# Designing a nanobody against YoeB

The target is the putative mRNA interferase YoeB from Mucilaginibacter.

Target sequence: MEVIYRIIFYKEAQKDIEHWQKSGNKQAIKKISDIVEALQRNPYSKSPGDPEKLKYTDGYSRRIDRKNRITYEINDMAKEVIIFSMRGHYDDK

Starting nanobody, numbered sequentially along the chain: QVQLQESGGGLVQAGGSLRLSCAASGSTISDYVLGWYRQAPGKQRELVAHSLDDGRTNYADSVKGRFTISRDNAKNTVYLQMNSLKPEDTAVYYCNAFRIPPLFKQEDYWGQGTQVTVSS

Co-folded model of the target and the binder:
């Protein structure tokens, strides 16, 4: 029985949404949509986007494309996922 | 825009029951995930129950078997029946409606909350 998580887009993530919408990059937009849907259903799922736990925060990331990742945190008590950003890549792999 | 108004909170003795109502206006609730959340002072807000847009329901473990969420799309209202209340259920209860329509324009609406106080 699945619990649905609310998705909360933090201020920077809201700006990133506008960027992606204006970009016309249909492939990235579809990838972001697939990731967000997966986070709603099970934020601990293993796909899509090769989820990684971040070293310097309590958060996670998933890959949009070679240059861009979604970063987020999970609040299990409130059943919420907080998305902080959807552009850039601060972690070296 | 969806506006949500909770009612039915109050003071009740342990073991008692309350029924919360959340009336929605501005849009129909049939396409939304509806939820009840609660927050006690000094604590994080927590999920109590969801009613999904396809009719499925989910409950927090702490309330399972005691609380029942239901929706009436014709009345544009969601309910929370709370039975066998415990002092630990004391909190402000909030109604929530959310969905993510195309283009990631999140719709996330909250009521103002209703206080439930369970005395021992």
């Amino acid at each position: 029985m699945e619990v649905i998580y609310r998705i909360i887009f933090y201020k920077e993530a809201q700006k990133d949404i506008e960027h992606w919408q204006k970009s016309g990059n249909k492939q990235a937009i579809k990838k972001i949509s697939d990731i967000v849907e997966a986070l709603q259903r099970n934020p601990y799922s293993k796909s899509p986007g090769d989820p990684e736990k971040l070293k310097y925060t309590d958060g996670y990331s998933r890959r949009i494309d070679r240059k861009n990742r979604i970063t987020y945190e999970i609040n299990d008590m409130a059943k919420e996922v907080i998305i902080f950003s959807m552009r850039g890549h601060y972690d070296d792999k | 825009q969806v506006q949500l108004q909770e009612s039915g909170g109050g003071l009740v003795q342990a073991g008692g029951s309350l029924r919360l109502s959340c009336a929605a206006s501005g849009s129909t609730i049939s396409d939304y995930v509806l939820g009840w959340y609660r927050q006690a002072p000094g604590k994080q807000r927590e999920l109590v129950a969801h009613s999904l847009d396809d009719g499925r329901t989910n409950y927090a473990d702490s309330v399972k078997g005691r609380f029942t969420i239901s929706r009436d799309n014709a009345k544009n209202t969601v309910y929370l029946q709370m039975n066998s209340l415990k002092p630990e259920d004391t909190a402000v209860y909030y109604c929530n409606a959310f969905r993510i329509p195309p283009l990631f324009k999140q719709e996330d609406y909250w009521g103002q909350g209703t206080q439930v106080t369970v005395s021992s």

All structures and binding effects here are predictions from modelled interfaces, not measurements.

## CDR2 and CDR3 along the target's first strand

Q: Could L52->R/F98->Y weaken the nanobody's interaction with the target?

A: Unlikely; it is predicted to strengthen it greatly. The starting design has no reliable docking position, whereas this variant does. In CDR3, Y98 rests against target I4, R6 and Q40 and hydrogen-bonds to Q40 and the I7 backbone, which phenylalanine's side chain cannot do. In CDR2, R52 lies against target I4, despite the target's positive R41 nearby. This trial cannot divide the credit, and both changes enter the baseline, the best design so far.

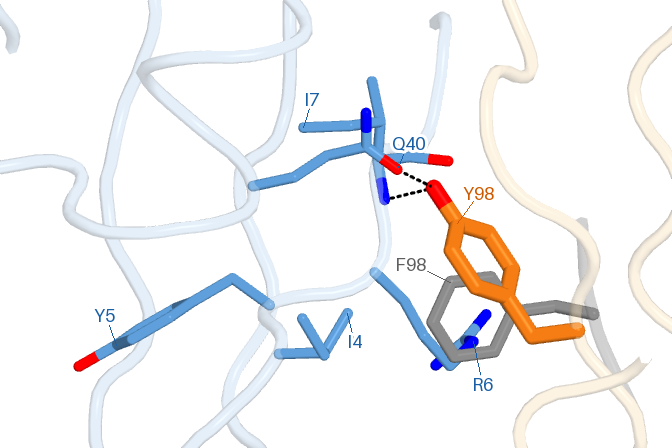
F98->Y near target I4, R6, I7 and Q40, with the old side chain gray, the new one orange and target residues blue. Throughout, dashed lines are the polar contacts of just the one model drawn; the text goes by what most predictions agree on, which may be fewer bonds.

Q: Does the Q106->V variant still hold onto the target as well as before?

A: Yes, about as well, by prediction. This CDR3 position gives up a hydrogen bond to the target's I7 backbone but stays against F9. Binder L103 gains a backbone hydrogen bond to target Q21 amid other shifts, so gains and losses may cancel. The baseline keeps Q106.

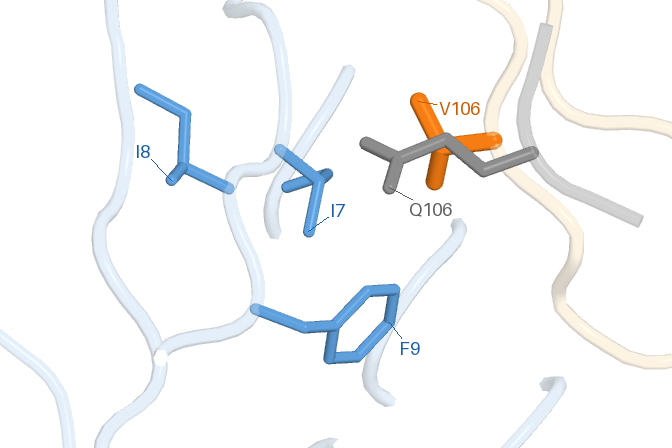
Q106->V beside target I7, I8 and F9.

Q: Tell me if R52->I compromises binding.

A: Yes, predicted binding is compromised. Isoleucine still meets target I4, but binder Y98 loses its packing against target I4 and Q40, and binder Q106 loses its hydrogen bond. Arginine, which stays, may help seat the neighbouring loop.

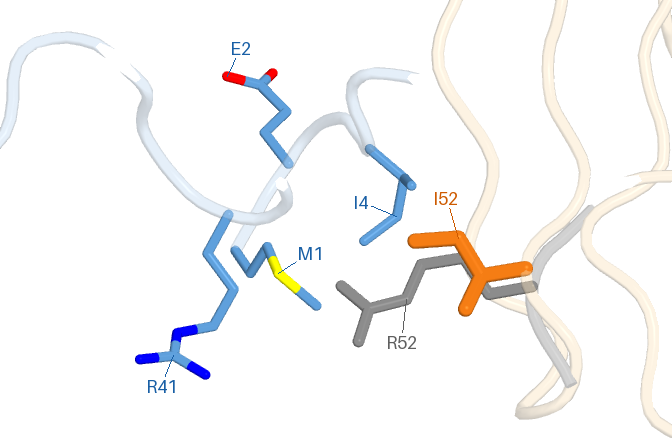
R52->I with target E2, I4 and R41.

## CDR3 between strand and helices

Q: How does L103->D/D108->N compare with the baseline in affinity?

A: It is predicted to fall far short, with no dependable placement on the target. In the baseline, L103 nestles against target F9, I32 and S33, and binder D108 forms a salt bridge with target R6. Putting a charge on a largely hydrophobic patch and neutralizing the bridge could each be costly.

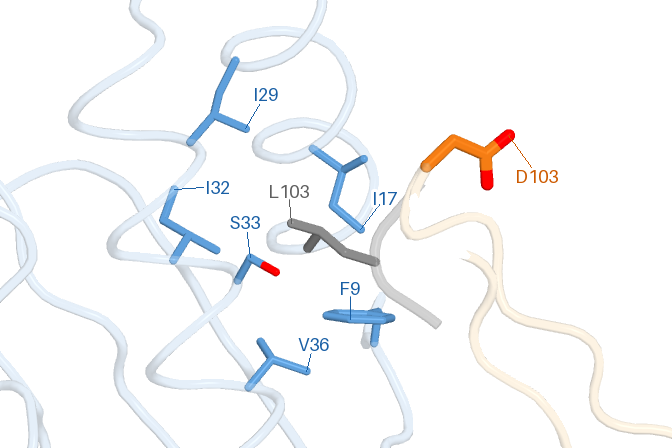
L103->D laid onto the earlier design's pose, near target F9, I32 and S33.

Q: If Y98->H were the only difference from the baseline, would binding remain the same?

A: No, it is expected to decrease sharply. Histidine retains contact with target R6 but loses the packing against I4 and Q40 and both hydrogen bonds. Its smaller ring probably cannot span the distance that tyrosine covers.

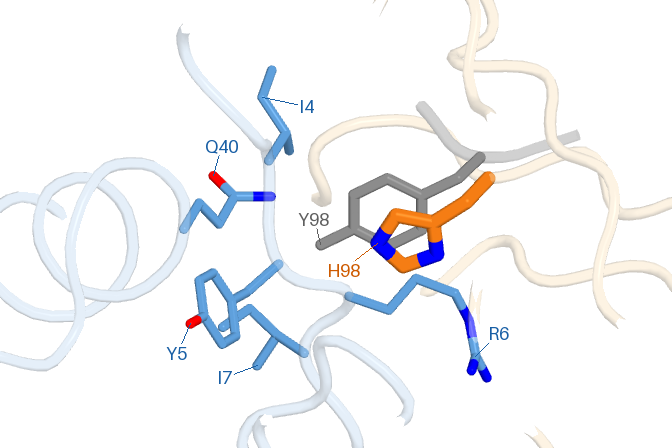
Y98->H among target I4, R6, I7 and Q40.

Q: If F104->Y went into the binder, would the complex be more or less stable?

A: Less stable, in the model. Binder F104 sits against I17, Q21 and I29 on the target's helices, while tyrosine only grazes Q21. The added hydroxyl seems ill suited to this mostly nonpolar surface, and new contacts from binder I100 to target I7 and F9 do not make up the difference.

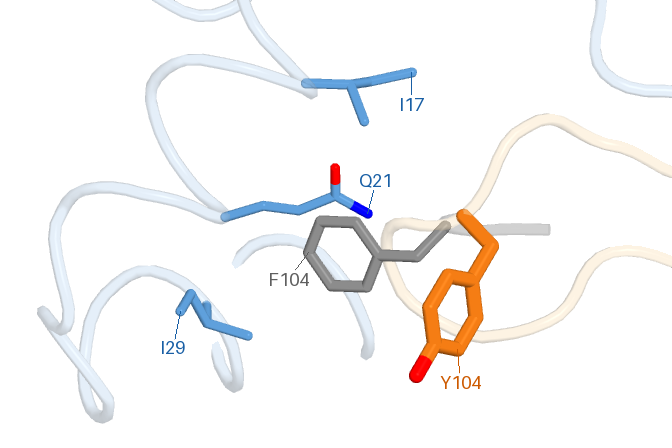
F104->Y facing target I17, Q21 and I29.

## The loops around target I4, R6 and F9

Q: Could R52->N weaken the interaction?

A: Yes, it is predicted to weaken it severely, leaving no convincing binding arrangement. Short, polar asparagine probably cannot replace the long arginine side chain lying against target I4.

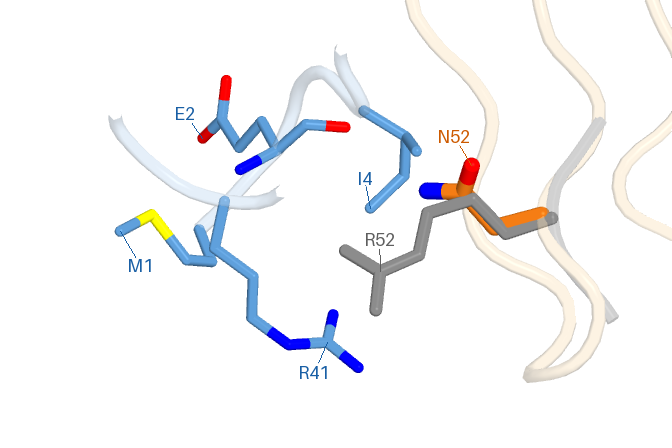
R52->N laid onto the earlier design's pose, near target E2, I4 and R41.

Q: Does the F104->L/D108->H variant hold on as well as the baseline?

A: No, its predicted hold is far weaker, and its position becomes uncertain. Leucine offers the target's helices less surface than phenylalanine, and histidine lacks the negative charge that pairs with target R6. Either change could be responsible.

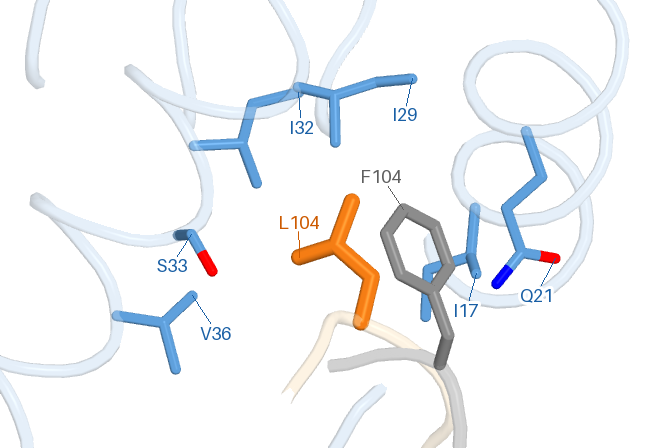
F104->L with target I17, Q21, I29 and I32.

Q: Tell me if Y98->F/Q106->R compromises binding.

A: Yes, modelled binding suffers badly, and no trustworthy complex emerges. Phenylalanine lacks the hydroxyl for bonding to target I7 and Q40, while arginine brings bulk and charge beside target F9. The trial does not separate these effects.

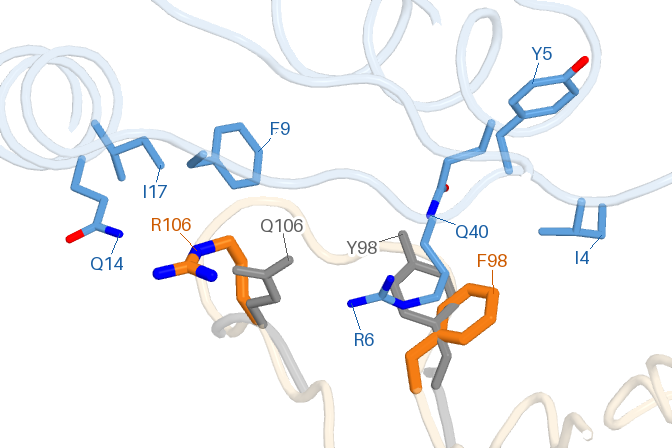
Y98->F/Q106->R near target I4, R6, F9 and Q40.

Q: I would like to know how H50->N compares with the baseline in affinity.

A: It falls short in the prediction. H50, in CDR2, lies against target V3 and I4 and hydrogen-bonds to the I4 backbone. Asparagine only brushes those residues, and binder R52 and Y98 also lose their packing on I4. The histidine ring appears to organize this patch.

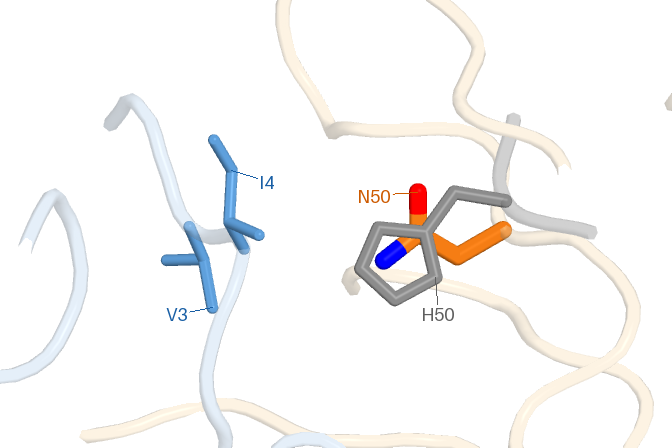
H50->N beside target V3 and I4.

Q: If Y98->W/L103->Y were the only difference, would binding remain the same?

A: No, computed binding drops steeply, and the nanobody has no clear placement. Both changes enlarge side chains already touching the target. Tryptophan may disrupt the hydrogen bonds to target I7 and Q40, and tyrosine may crowd target F9, I32 and S33.

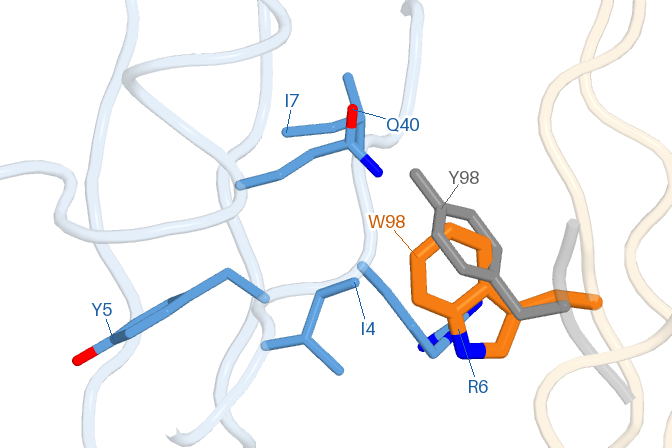
Y98->W with target I4, R6, I7 and Q40.

Q: With N96->Y/F104->H in the binder, would the complex be more or less stable?

A: Much less stable, as modelled. At the base of CDR3, Y96 turns a faint touch on target R6 into packing, and framework Y37 gains contacts with target R6 and A78. However, binder H104 merely skims target I17 and Q21 and leaves I29. Losses on the helices plausibly outweigh the gains, though neither change is tested alone.

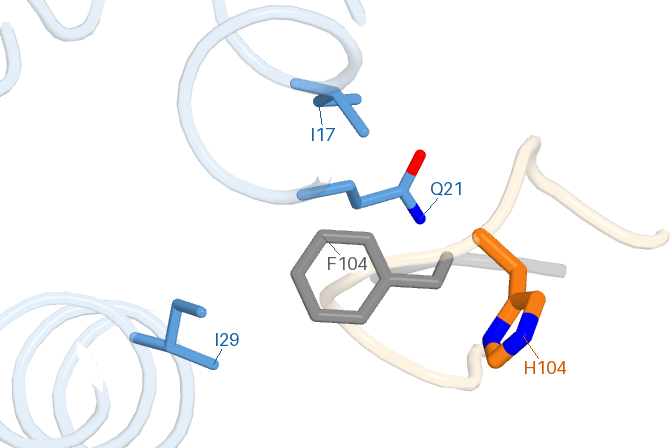
F104->H facing target I17, Q21 and I29.

## The CDR3 tip and the CDR2 edge

Q: Could L103->P/Q106->V weaken the interaction?

A: Unlikely; the prediction is that it strengthens it. P103 trades leucine's packing on target F9, I32 and S33 for contact with I29 and a hydrogen bond from its own backbone to S33. Binder V106 keeps target F9 but loses glutamine's bond to I7, which binder I100 now touches. Since Q106->V alone makes little difference, proline probably matters, perhaps by shaping the loop together with valine. Both changes join the baseline.

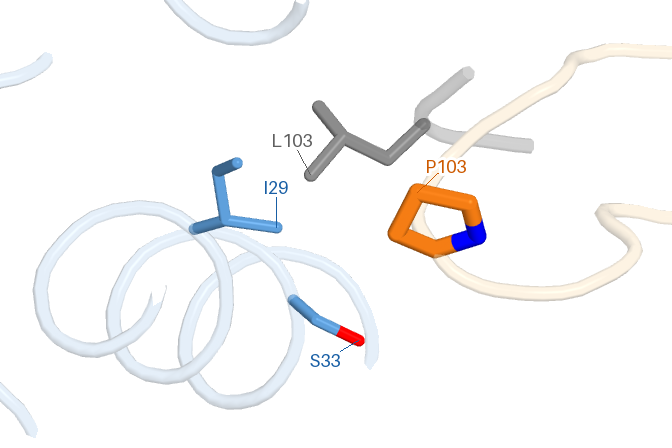
L103->P near target I29 and S33, with the old binder laid onto the new pose.

Q: Does the F104->G/V106->D variant hold on as well as this baseline?

A: No, it is expected to hold far less well, with no credible docking position. Glycine removes the ring now resting on target I17, I29, I32 and S33, and aspartate puts a charge where valine meets target F9. Both probably sacrifice hydrophobic contact.

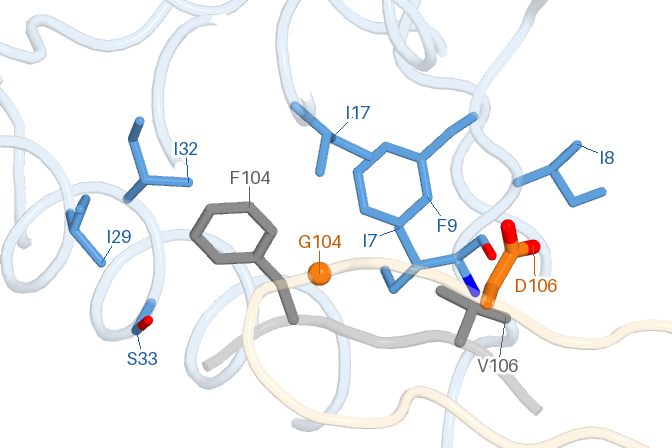
F104->G/V106->D among target F9, I17, I29, I32 and S33.

Q: Tell me if R52->L compromises binding.

A: Yes, restoring the original leucine lowers predicted binding. It still contacts target I4, but binder R56 now sits near target R41, so one close pairing of positive charges replaces another. The contacts do not fully explain the preference for R52.

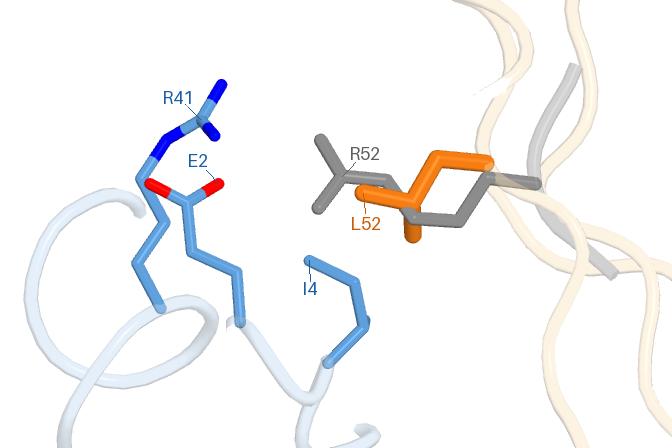
R52->L beside target E2, I4 and R41.

Q: How does T57->I/Y98->S compare with the baseline in affinity?

A: Its computed affinity is far lower, and its placement is unreliable. T57, in CDR2, only grazes target M1, whereas binder Y98 contacts target R6 and bonds to I7 and Q40. Serine's short reach is the likelier cause, although the changes are not separated.

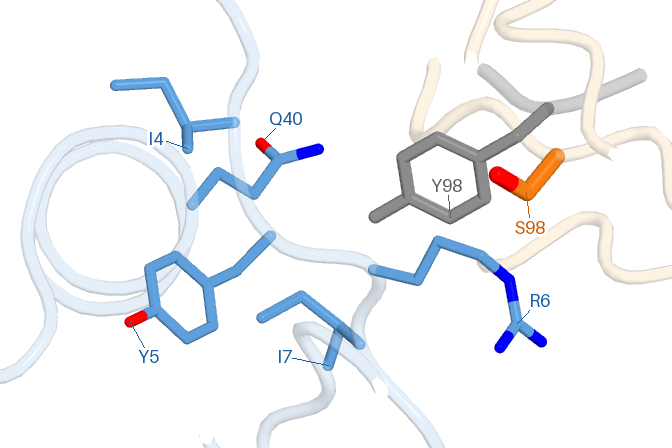
Y98->S near target R6, I7 and Q40.

## The helix bearing target S33, V36 and Q40

Q: If T57->I/F104->Y were the only difference, would binding remain the same?

A: No, a large decrease is predicted. Binder I57 stays peripheral, brushing target E2. Binder Y104 leaves target I17, I29 and I32 for F9 and V36 and hydrogen-bonds to S33, while binder Y98 loses its bond to target Q40. As with F104->Y alone, the ring leaves its hydrophobic seat, and new hydrogen bonds apparently do not compensate.

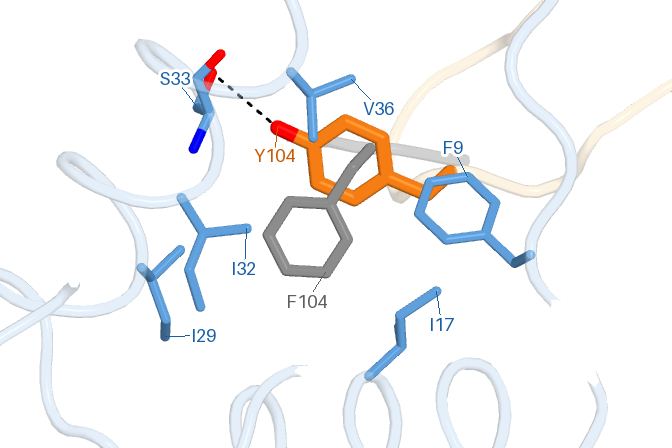
F104->Y with target F9, I17, I29, S33 and V36.

Q: If I100->Y went into the binder, would the complex be more or less stable?

A: Much more stable, according to the prediction. In CDR3, I100 touches target I7 and Q40, whereas tyrosine lies along V36, E37 and Q40. Its broad ring probably covers this helix better. Binder V33 and Y98 also gain packing on target I4, and framework Y37 hydrogen-bonds to target R6. The change is kept.

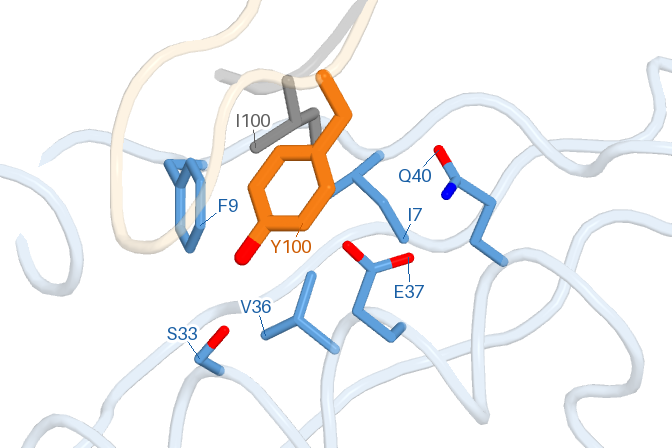
I100->Y beside target I7, V36, E37 and Q40.

## The whole interface

The best design overall carries L52->R/F98->Y/I100->Y/L103->P/Q106->V. Its interface is modelled with confidence, and it is predicted to bind far better than the starting nanobody.

Final sequence: QVQLQESGGGLVQAGGSLRLSCAASGSTISDYVLGWYRQAPGKQRELVAHSRDDGRTNYADSVKGRFTISRDNAKNTVYLQMNSLKPEDTAVYYCNAYRYPPPFKVEDYWGQGTQVTVSS

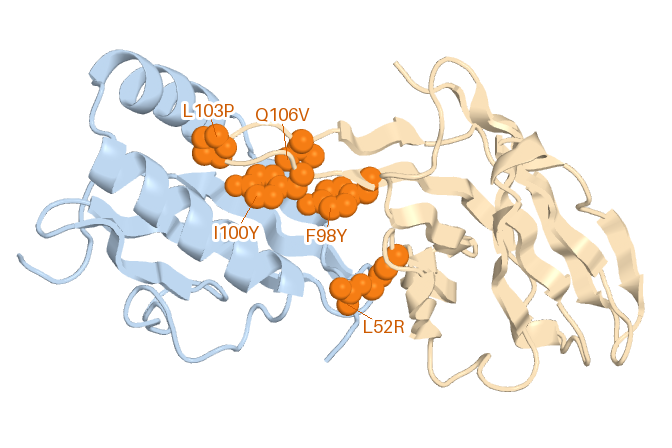
The final complex, with the target pale blue, the binder pale orange and side chains that differ from the start as orange spheres.

Along the target's first strand, the predictions favor binder H50 and R52 around target I4, and a tyrosine at 98 whose ring packs while its hydroxyl reaches target I7 and Q40. Position 106 accepts glutamine or valine against target F9. An acidic residue at 108, paired with target R6, looks worth keeping, though it is never changed alone.

On the helices, they favor tyrosine at 100, proline at 103 alongside V106, and phenylalanine at 104, which in the final complex contacts target I17, W20, Q21, I29, I32 and M86. They argue against shorter side chains at 50, 52 and 98 and against a hydroxyl at 104. With less certainty, because the evidence comes from paired changes, they also discourage shrinking 104, enlarging 98 or 103, and placing charges at 103 or 106.